# Eighteen substitutions in an antibody Fv against the inner membrane protein YjjP

## The site and the starting design

The binding site studied here posed a mixed chemical problem. It lay at the start of the target chain, where a loop rich in methionine ran into a helix. That surface offered flexible greasy side chains, an aromatic ring, small residues that left shallow gaps, and charged groups of both signs. A binder therefore had to bury oily surface without stranding the charges beside it.

The target was the inner membrane protein YjjP from Gammaproteobacteria; the sequence used may be a single domain of it. The binder was an antibody Fv, made of a heavy and a light variable domain. Nothing was tested at the bench: the structures, and every effect on binding described below, are a model's predictions.

Target sequence: MMMEQAYQRGVTRACVQTALLLLQHGAESTVVVQMAQRLGIALGVESVECALTANAVVITTLSNQHCITTVRKIPIKASICKW

Starting binder sequence, heavy then light: VH: EVQLVESGGGLVQPGGSLRLSCAASEFTLDGLVLSWVRQAPGKGLEWVSVIIFDEEIDYADSVKGRFTISRDSSKNTLYLQMNSLRAEDTAVYYCARHGYFAALAYWGQGTLVTVSS VL: DIQMTQPPSPLFASVGDRVTITCRASQSISNSLAWYQQKPGKAPKLLIYKASNLLSGVPSRFSGSGSETEFTLTISSLQPDDFATYYCQQYSETTITFGQGTKVEIK

This is the structural model for those sequences.
């Protein structure tokens, strides 16, 4: 199994999880995007694109010409608790 | 800065079992790529096992069928269950986290396992 | 599995020397190669990833080069802190393998 792709998948999931935790704690969408991007770069991927919608987080990482995308729903309880 | 702490090493007879633990102090181990690496006294490094997303797992041939890697996210702990231990399993066992495009970026201090009669 | 071969140990050198350590892979690993430094009683420390990328905080006298099957770690001017054992490691496949190590000792 190709290790670099497995690692990149792990980074992408870590970025999504971080974005969800920041949203749970009421972070502004700009901060959520910036922190997810900084995490992915710090973990070694070339770039991170993060899109926040009303009900989902979409993160794509790029490394060695390979893109990996993860989409997660934003839990309703987390949003309600912070608003 | 990452702090990984291994525990559970000790003296065990051939054929015995041990379970090693690895705890992280600064971040969760969930969703990361983690390995066990061992080093026999006076010898080089030997990769033992990797766990990827708690679902993708691989083992060195020398331990396959005897060792089991696992993670408990509720306790933020990585485990290595070692069964049917042999003298050649005697080593310092390191827990390591992959980073920087899957290189082993963060290492614990190691825990010594001695398999001897 | 991919076999990683390093030159026989030890390699004797003096402070100020240019030290070169080689590593050969049994098949192409592109640039999926890391270099580690280990001192007695300590865990290994990552120096270089992707064959040539120096980790932050690692002295600039360390450099890495090579691709495919032949790789080199270079210390441009050996310092007292650099007497240690150096390992190469491939991470092209999930069946990870290390070289046997090259110990740099005082001449």
């Amino acid at each position: 199994m190709m290790m670099e792709q497995a690692y990149q998948r792990g980074v992408t999931r870590a970025c999504v999880q971080t974005a969800l935790l920041l949203l749970q704690h009421g972070a502004e969408s700009t901060v959520v995007v910036q922190m997810a991007q900084r995490l992915g770069i710090a973990l070694g991927v070339e770039s991170v694109e993060c899109a926040l919608t009303a009900n989902a987080v979409v993160i794509t990482t790029l490394s060695n010409q390979h893109c990996i995308t993860t989409v997660r729903k934003i839990p309703i309880k987390a949003s309600i608790c912070k608003w | 800065e990452v702090q990984l702490v291994e525990s559970g090493g000790g003296l065990v007879q051939p054929g015995g079992s041990l379970r090693l633990s690895c705890a992280a102090s600064e971040f969760t181990l969930d969703g990361l790529v983690l390995s066990w690496v061992r080093q026999a006294p006076g010898k080089g490094l030997e990769w033992v096992s990797v766990i990827i997303f708690d679902e993708e797992i691989d083992y060195a041939d020398s331990v396959k069928g005897r060792f089991t890697i696992s993670r408990d996210s509720s306790k933020n702990t990585l485990y290595l269950q070692m069964n049917s231990l042999r003298a050649e399993d005697t080593a310092v066992y390191y827990c390591a986290r992959h980073g920087y495009f899957a290189a082993l970026a963060y290492w614990g201090q190691g825990t010594l396992v001695t398999v001897s009669s | 599995d991919i076999q990683m071969t390093q030159p026989p140990s030890p390699l004797f050198a003096s402070v100020g020397d240019r030290v070169t350590i080689t590593c050969r892979a049994s098949q192409s690993i592109s640039n999926s190669l890391a270099w580690y430094q280990q001192k007695p009683g300590k865990a290994p420390k990552l120096l270089i990833y992707k064959a040539s990328n120096l980790l932050s905080g690692v002295p600039s006298r360390f450099s890495g080069s090579g691709s495919e099957t032949e790789f080199t770690l270079t210390i441009s001017s050996l310092q007292p802190d650099d007497f240690a054992t150096y390992y190469c490691q491939q991470y092209s496949e999930t069946t990870i393998t290390f070289g046997q190590g090259t110990k740099v000792e005082i001449k």

Residues are numbered sequentially along each chain, not by an antibody scheme. In the starting model, heavy V33 lay against target Y7, heavy I52 against target A6, and heavy F53 against target G10. Heavy E56 paired with the positive charge of target R9. The light chain held the target's first residues, with the backbones of light S92 and T94 hydrogen-bonded to the backbones of target M3 and M1. Each step below changed one residue of the incumbent, the best design up to that point.

## 1. Light S92→W

Light S92 sat in CDR-L3, where its backbone hydrogen-bonded to the backbone of target M3. The mutation replaced a small polar side chain with a large aromatic one. The modelled interaction was essentially unchanged, and the incumbent kept S92. W92 retained the backbone bond and laid its ring against target M2. Presumably the added greasy contact brought little net benefit.

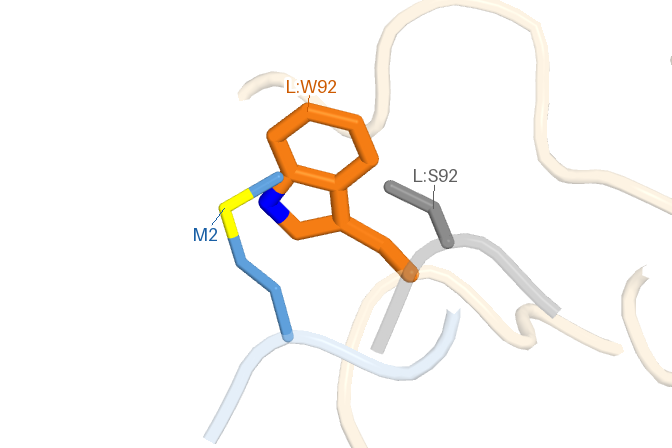
Light S92→W beside target M2, with the old side chain in gray, the new one in orange and the target's residues in blue. Dashes in these pictures mark polar contacts in a single prediction; the text goes by what most predictions agree on, which may be fewer bonds.

## 2. Heavy E56→D

Heavy E56, in CDR-H2, touched target M1 and formed a salt bridge with target R9. This mutation kept the acid but shortened its side chain. The interaction was predicted to get stronger, and D56 entered the incumbent. The new residue made the same two contacts, so the contact list alone does not explain the gain; the shorter acid may simply have fitted better.

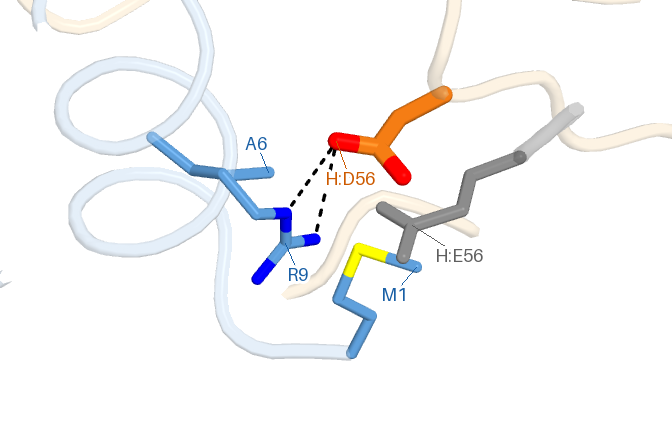
Heavy E56→D near target M1, A6 and R9.

## 3. Heavy D56→F

The next mutation came at the same position, where D56 now touched target M1 and paired with target R9. Phenylalanine offered a large greasy ring and no charge. The modelled interaction became far weaker, and D56 stayed. The model did not settle on a trustworthy placement for this variant, so its contacts cannot be read. The likely reason is that F56 could not answer the positive charge of R9.

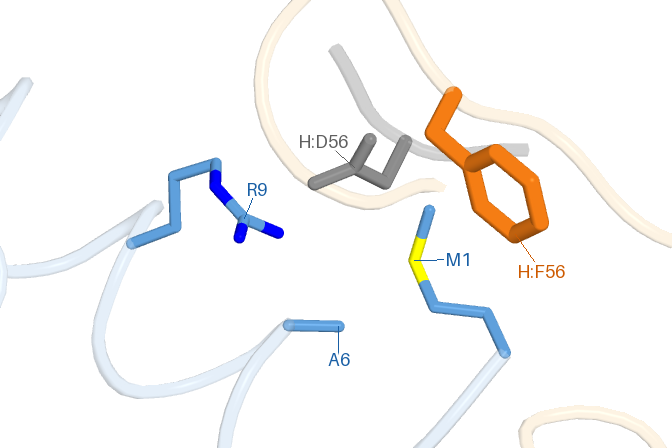
Heavy D56→F near target M1, A6 and R9.

## 4. Light S32→Y

Light S32, in CDR-L1, had no lasting contact with the target. Tyrosine added an aromatic ring and a hydroxyl group at the end of a much longer side chain. The predicted interaction grew stronger, and Y32 joined the incumbent. Y32 hydrogen-bonded to target E4, probably because it was long enough to bring a polar group to that acid. Elsewhere, heavy L32 came to rest on target Y7, G10 and V11, while heavy F53 gave up Y7 and V11.

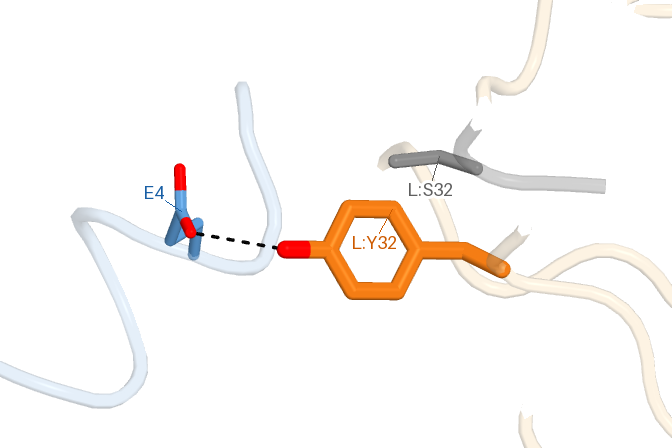
Light S32→Y beside target E4.

## 5. Light Y32→N

Here the newly placed Y32, with its hydrogen bond to target E4, was exchanged for asparagine, which is also polar but much shorter. The modelled interaction weakened greatly, and the incumbent retained Y32. N32 came only marginally near E4, most likely for want of length. Light K50 formed a salt bridge with E4 instead, but that did not make up for the change. Heavy L32 also lost target G10 and V11, and heavy F53 lost target R13.

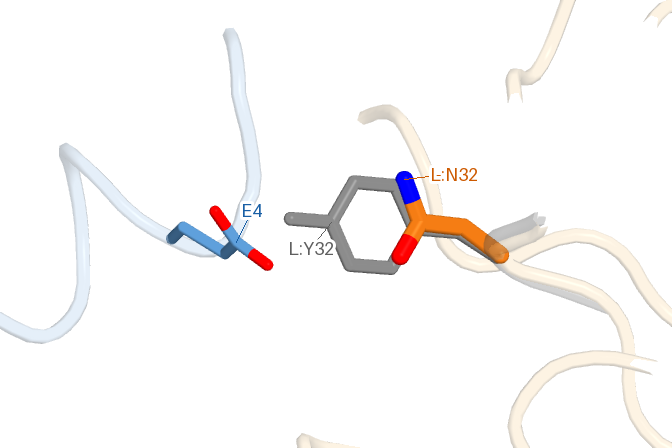
Light Y32→N near target E4, with the old binder laid onto the new pose.

## 6. Light E93→I

Light E93, in CDR-L3, lay at the edge of the methionine cluster, grazing target M1, M2 and M3. Isoleucine swapped its charge for a branched greasy side chain. The interaction was predicted to be weaker, and E93 was kept. I93 did settle against M1, but heavy L32 lost target Y7, G10 and V11; heavy F53 took up Y7 and V11, and heavy Y100 reached target G44. The local gain was apparently outweighed by changes elsewhere.

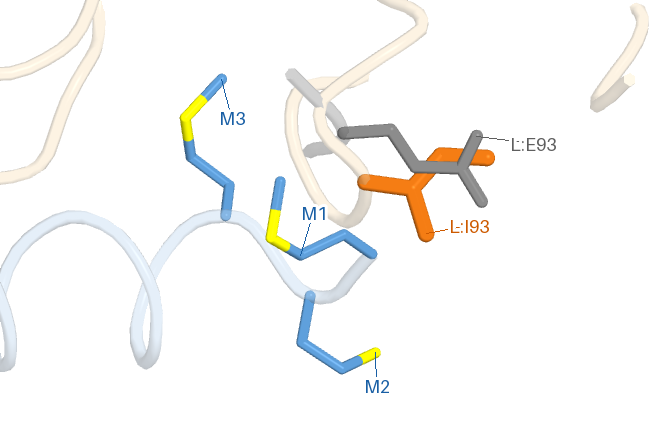
Light E93→I near target M1, M2 and M3.

## 7. Heavy I57→P

Heavy I57, near the end of CDR-H2, made only a glancing approach to target M1. The mutation introduced proline, whose ring restricts the backbone. The modelled interaction became far weaker, and I57 remained. No reliable placement emerged for the variant. So slight a contact cannot account for so large a loss; a disturbed loop is one possible cause.

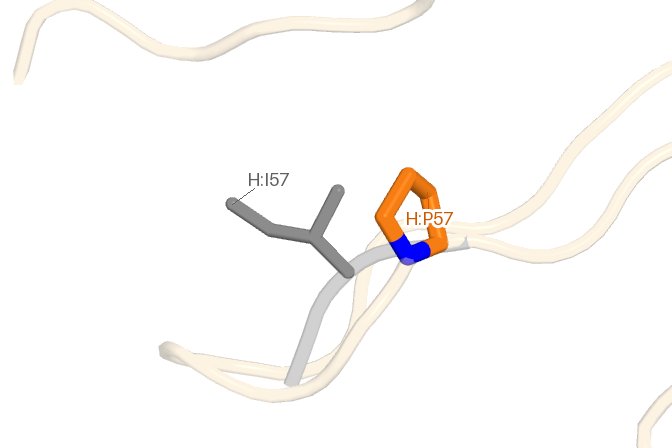
Heavy I57→P, with no target residue close enough to be drawn.

## 8. Heavy F101→P

Heavy F101, in CDR-H3, rested against target M3, E4 and Y7. Proline took away its aromatic ring and left a smaller, stiffer residue. The predicted interaction weakened greatly, and the incumbent kept F101. P101 held no lasting contact with the target, which suggests that the lost ring surface mattered. Heavy L32 also came away from target Y7, G10 and V11, heavy F53 moved onto Y7 and V11, and light Y32 now lay against E4.

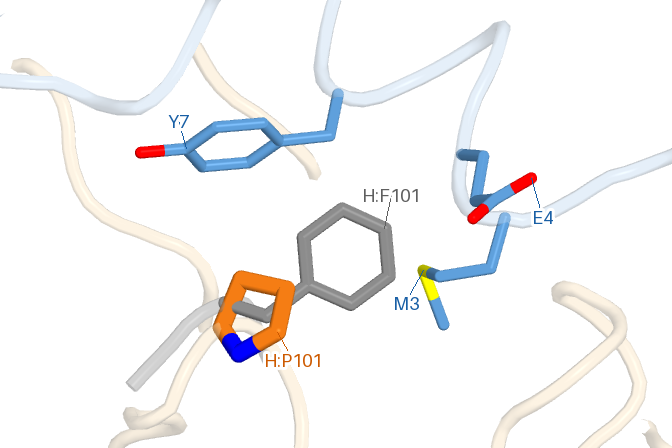
Heavy F101→P near target M3, E4 and Y7.

## 9. Light E93→Y

Light E93 still skimmed target M1, M2 and M3. Tyrosine offered a broad ring with a polar tip in place of the acid. The modelled interaction was weaker, so E93 stayed in the incumbent. Y93 covered M2, yet heavy L32 again lost target Y7, G10 and V11. Heavy F53 gained Y7 and V11, and heavy Y100 gained target G44. As with isoleucine, contact with a methionine was evidently not enough.

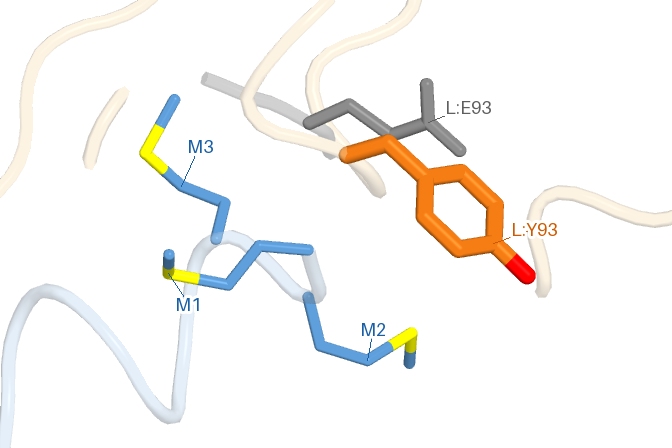
Light E93→Y near target M1, M2 and M3.

## 10. Heavy D56→G

In the incumbent, heavy D56 touched target M1 and A6 and formed its salt bridge with target R9. Glycine removed the side chain altogether. The interaction was predicted to be far weaker, and D56 was retained. G56 had no steady contact, and the whole binding pose shifted: heavy L32 left target Y7, G10 and V11, heavy H98 moved onto M3 and Y7, and heavy F101 onto G44. Losing the charge that faced R9 is the plainest explanation.

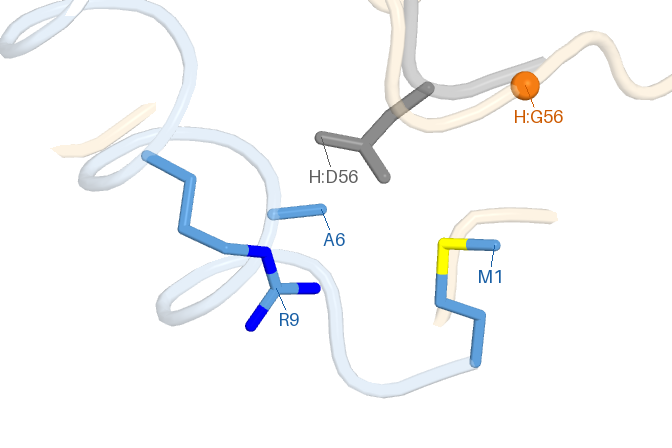
Heavy D56→G near target M1, A6 and R9.

## 11. Light E93→L

Leucine was the next replacement for light E93, which made slight contact with target M1, M2 and M3. It is greasy and flexible, much like the methionines it would face. The modelled interaction nevertheless became weaker, and E93 was kept. L93 rested on M2, while heavy L32 lost target Y7, G10 and V11, heavy F53 took on Y7 and V11, and light Y32 lay against E4. Loss of the negative charge may have contributed, although E93 had no modelled charge partner.

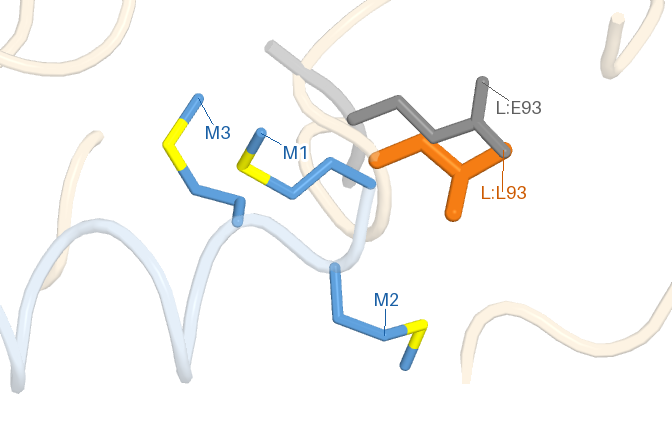
Light E93→L near target M1, M2 and M3.

## 12. Heavy I52→L

Heavy I52, in CDR-H2, sat against target A6. Leucine has the same size and greasiness but branches at a different point. The predicted interaction was far weaker, and I52 stayed. The variant had no dependable placement, so no replacement contact can be described. Side-chain shape is the obvious difference, but the contacts do not show why it should have cost so much.

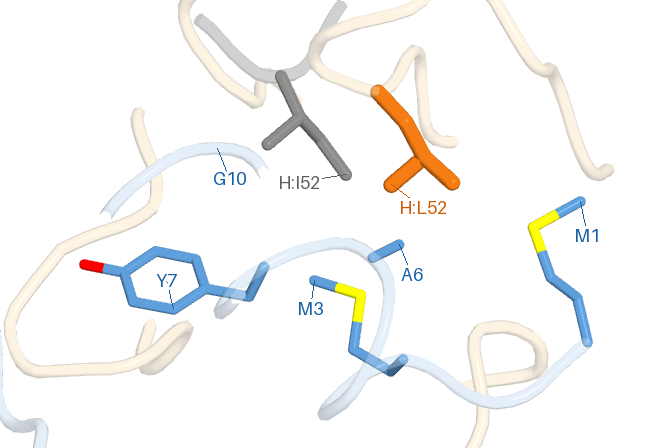
Heavy I52→L near target M1, M3, A6, Y7 and G10.

## 13. Light E93→A

Alanine then replaced light E93, whose contacts with target M1, M2 and M3 were marginal. This removed both the charge and most of the side chain. The modelled interaction weakened greatly, and the incumbent was unchanged. A93 came only loosely near M1 and M3. Heavy L32 lost target Y7, G10 and V11, heavy F53 gained V11, and light Y32 packed against E4. Alanine had neither the acid's charge nor the bulk of the greasy replacements, which may be why the loss was large.

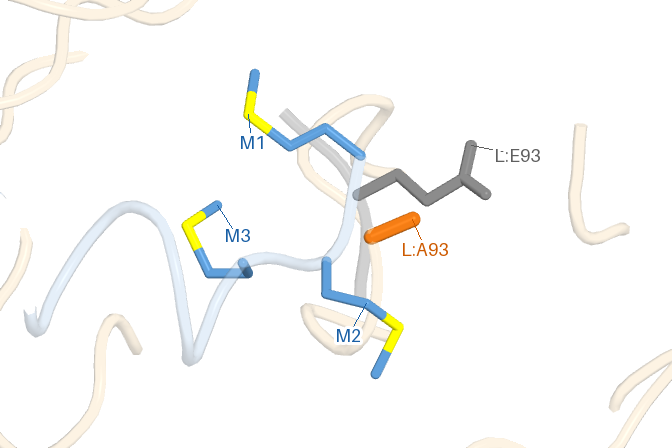
Light E93→A near target M1, M2 and M3.

## 14. Heavy L32→I

Heavy L32, in CDR-H1, covered target Y7, G10 and V11. Isoleucine kept the size and greasy character but moved the branch point. The interaction was predicted to get stronger, and I32 entered the incumbent. The new side chain held all three contacts and added target L43, so a little more greasy surface was probably buried.

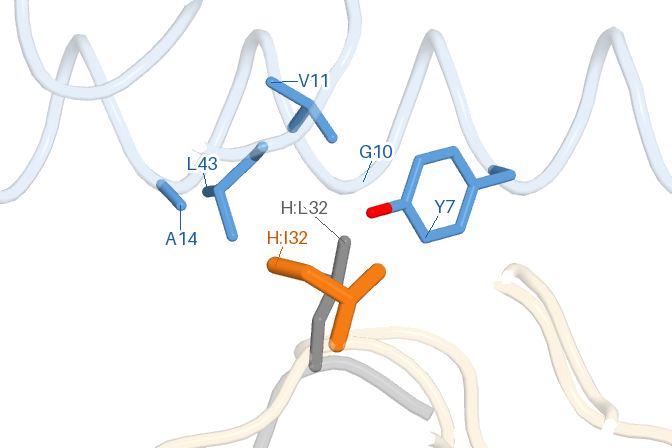
Heavy L32→I near target Y7, G10, V11, A14 and L43.

## 15. Heavy D56→N

Heavy D56 once more contacted target M1 and A6 and paired with target R9. Asparagine nearly matches aspartate in size and is polar, but it is neutral. The modelled interaction became far weaker, and D56 was kept. The model offered no trustworthy placement for N56. Because size barely changed, this comparison points most directly to the negative charge.

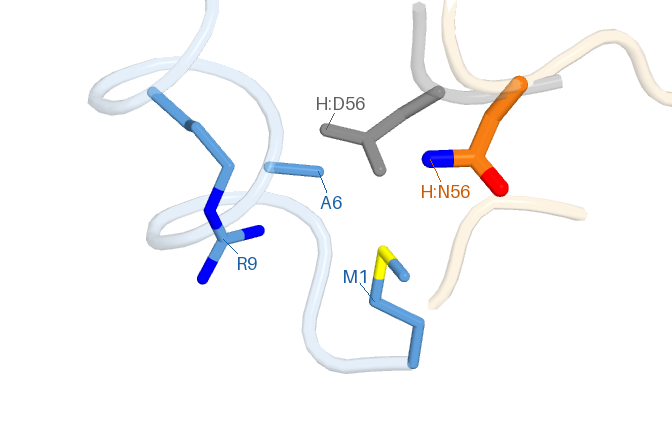
Heavy D56→N near target M1, A6 and R9.

## 16. Heavy D56→G

The glycine mutation came up again, now with I32 in the heavy chain. D56 had the same contacts as before: target M1, A6 and the salt bridge to R9. The predicted interaction was again far weaker, and the incumbent stood. G56 made no steady contact and the pose moved. Heavy I32 lost target Y7, G10 and V11, heavy H98 reached M3, heavy A102 reached Y7, and light Y32 hydrogen-bonded to target N64. The missing charge remains the likely cause.

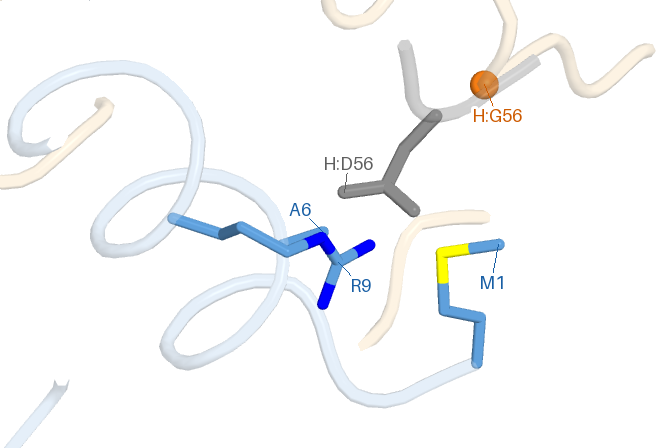
Heavy D56→G, in the design carrying heavy I32, near target M1, A6 and R9.

## 17. Heavy F101→P

Proline was also tried again at heavy F101, which now lay on target E4 and Y7. The modelled interaction was much weaker, as it had been in the earlier background, and F101 was retained. P101 had no lasting contact, and the pose shifted. Heavy I32 lost target Y7, G10 and V11, while heavy F53 and Y100 both moved onto Y7 and F53 also met V11. Loss of the aromatic surface again fits the result.

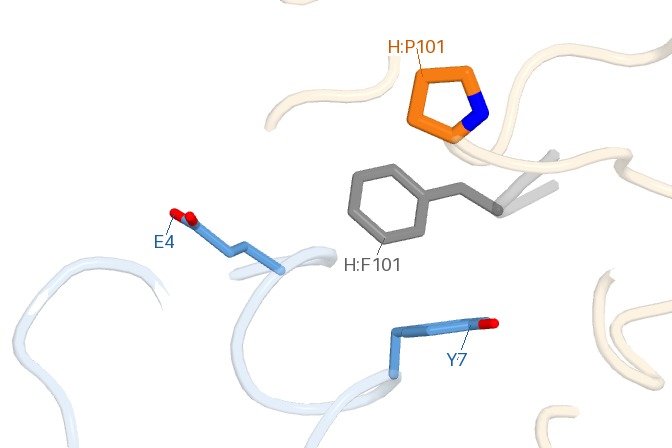
Heavy F101→P, in the design carrying heavy I32, near target E4 and Y7.

## 18. Light S92→P

The last mutation returned to light S92, whose backbone was bonded to that of target M3. Proline is rigid and restricts the backbone. The interaction was predicted to be far weaker, and S92 stayed. P92 still kept the backbone hydrogen bond to M3, so the contacts do not explain the loss; strain in the loop is only a possibility.

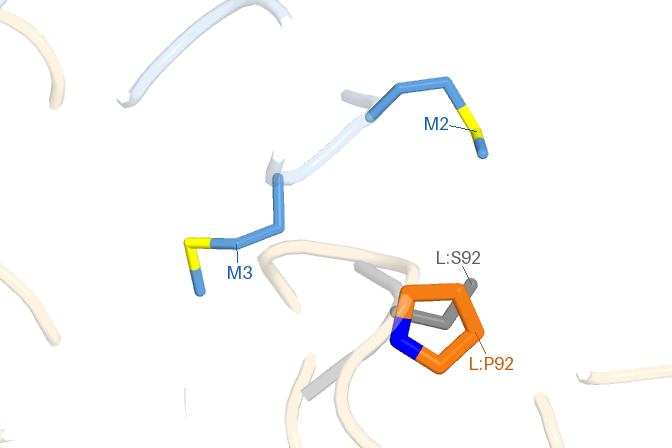
Light S92→P near target M2 and M3.

## The final design

The best design carried three mutations: heavy E56→D, light S32→Y and heavy L32→I. Its predicted interaction was far stronger than that of the starting binder, and its modelled interface was a confident one.

Final binder sequence, heavy then light: VH: EVQLVESGGGLVQPGGSLRLSCAASEFTLDGIVLSWVRQAPGKGLEWVSVIIFDEDIDYADSVKGRFTISRDSSKNTLYLQMNSLRAEDTAVYYCARHGYFAALAYWGQGTLVTVSS VL: DIQMTQPPSPLFASVGDRVTITCRASQSISNYLAWYQQKPGKAPKLLIYKASNLLSGVPSRFSGSGSETEFTLTISSLQPDDFATYYCQQYSETTITFGQGTKVEIK

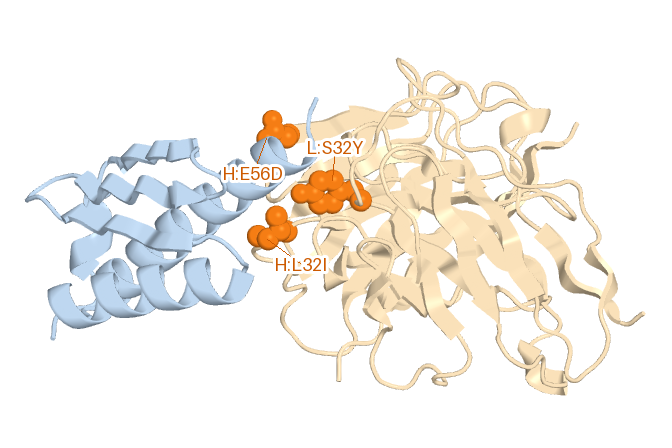
The whole final complex, with the target in pale blue, the binder in pale orange and the side chains that differ from the start as orange spheres.

## What this target wants from a binder

The predictions favor an acid at heavy position 56, facing target R9. Aspartate was preferred to glutamate, while phenylalanine, asparagine and glycine, all uncharged, were each predicted to be much worse. In the final model, heavy D54 and E55 also paired with target R13, though neither was varied.

Along the helix, the predictions favor greasy side chains of particular shape. Isoleucine was preferred to leucine at heavy 32, over target Y7, G10, V11 and L43, and also at heavy 52, over target A6. At heavy 101 they favor keeping phenylalanine against target E4 and Y7; only proline was tried there, so other aromatic residues remain open. Heavy F53 covered target G10, R13, A14 and Q17 in the final model, but was never changed.

On the light chain, the predictions favor a long side chain with a polar end at position 32, where tyrosine reached target E4 and serine and asparagine did not do so securely. They also favor leaving E93 alone: greasy, aromatic and small replacements were all predicted to be worse, even when they touched the methionines, and the reason is not settled. Light S92 and T94 held target M3 and M1 through their backbones. Tryptophan was tolerated at 92, but proline was not.

The changes to avoid, on this evidence, are neutralizing heavy D56, placing proline at heavy 57, heavy 101 or light 92, and trading light E93 for more contact with the methionines.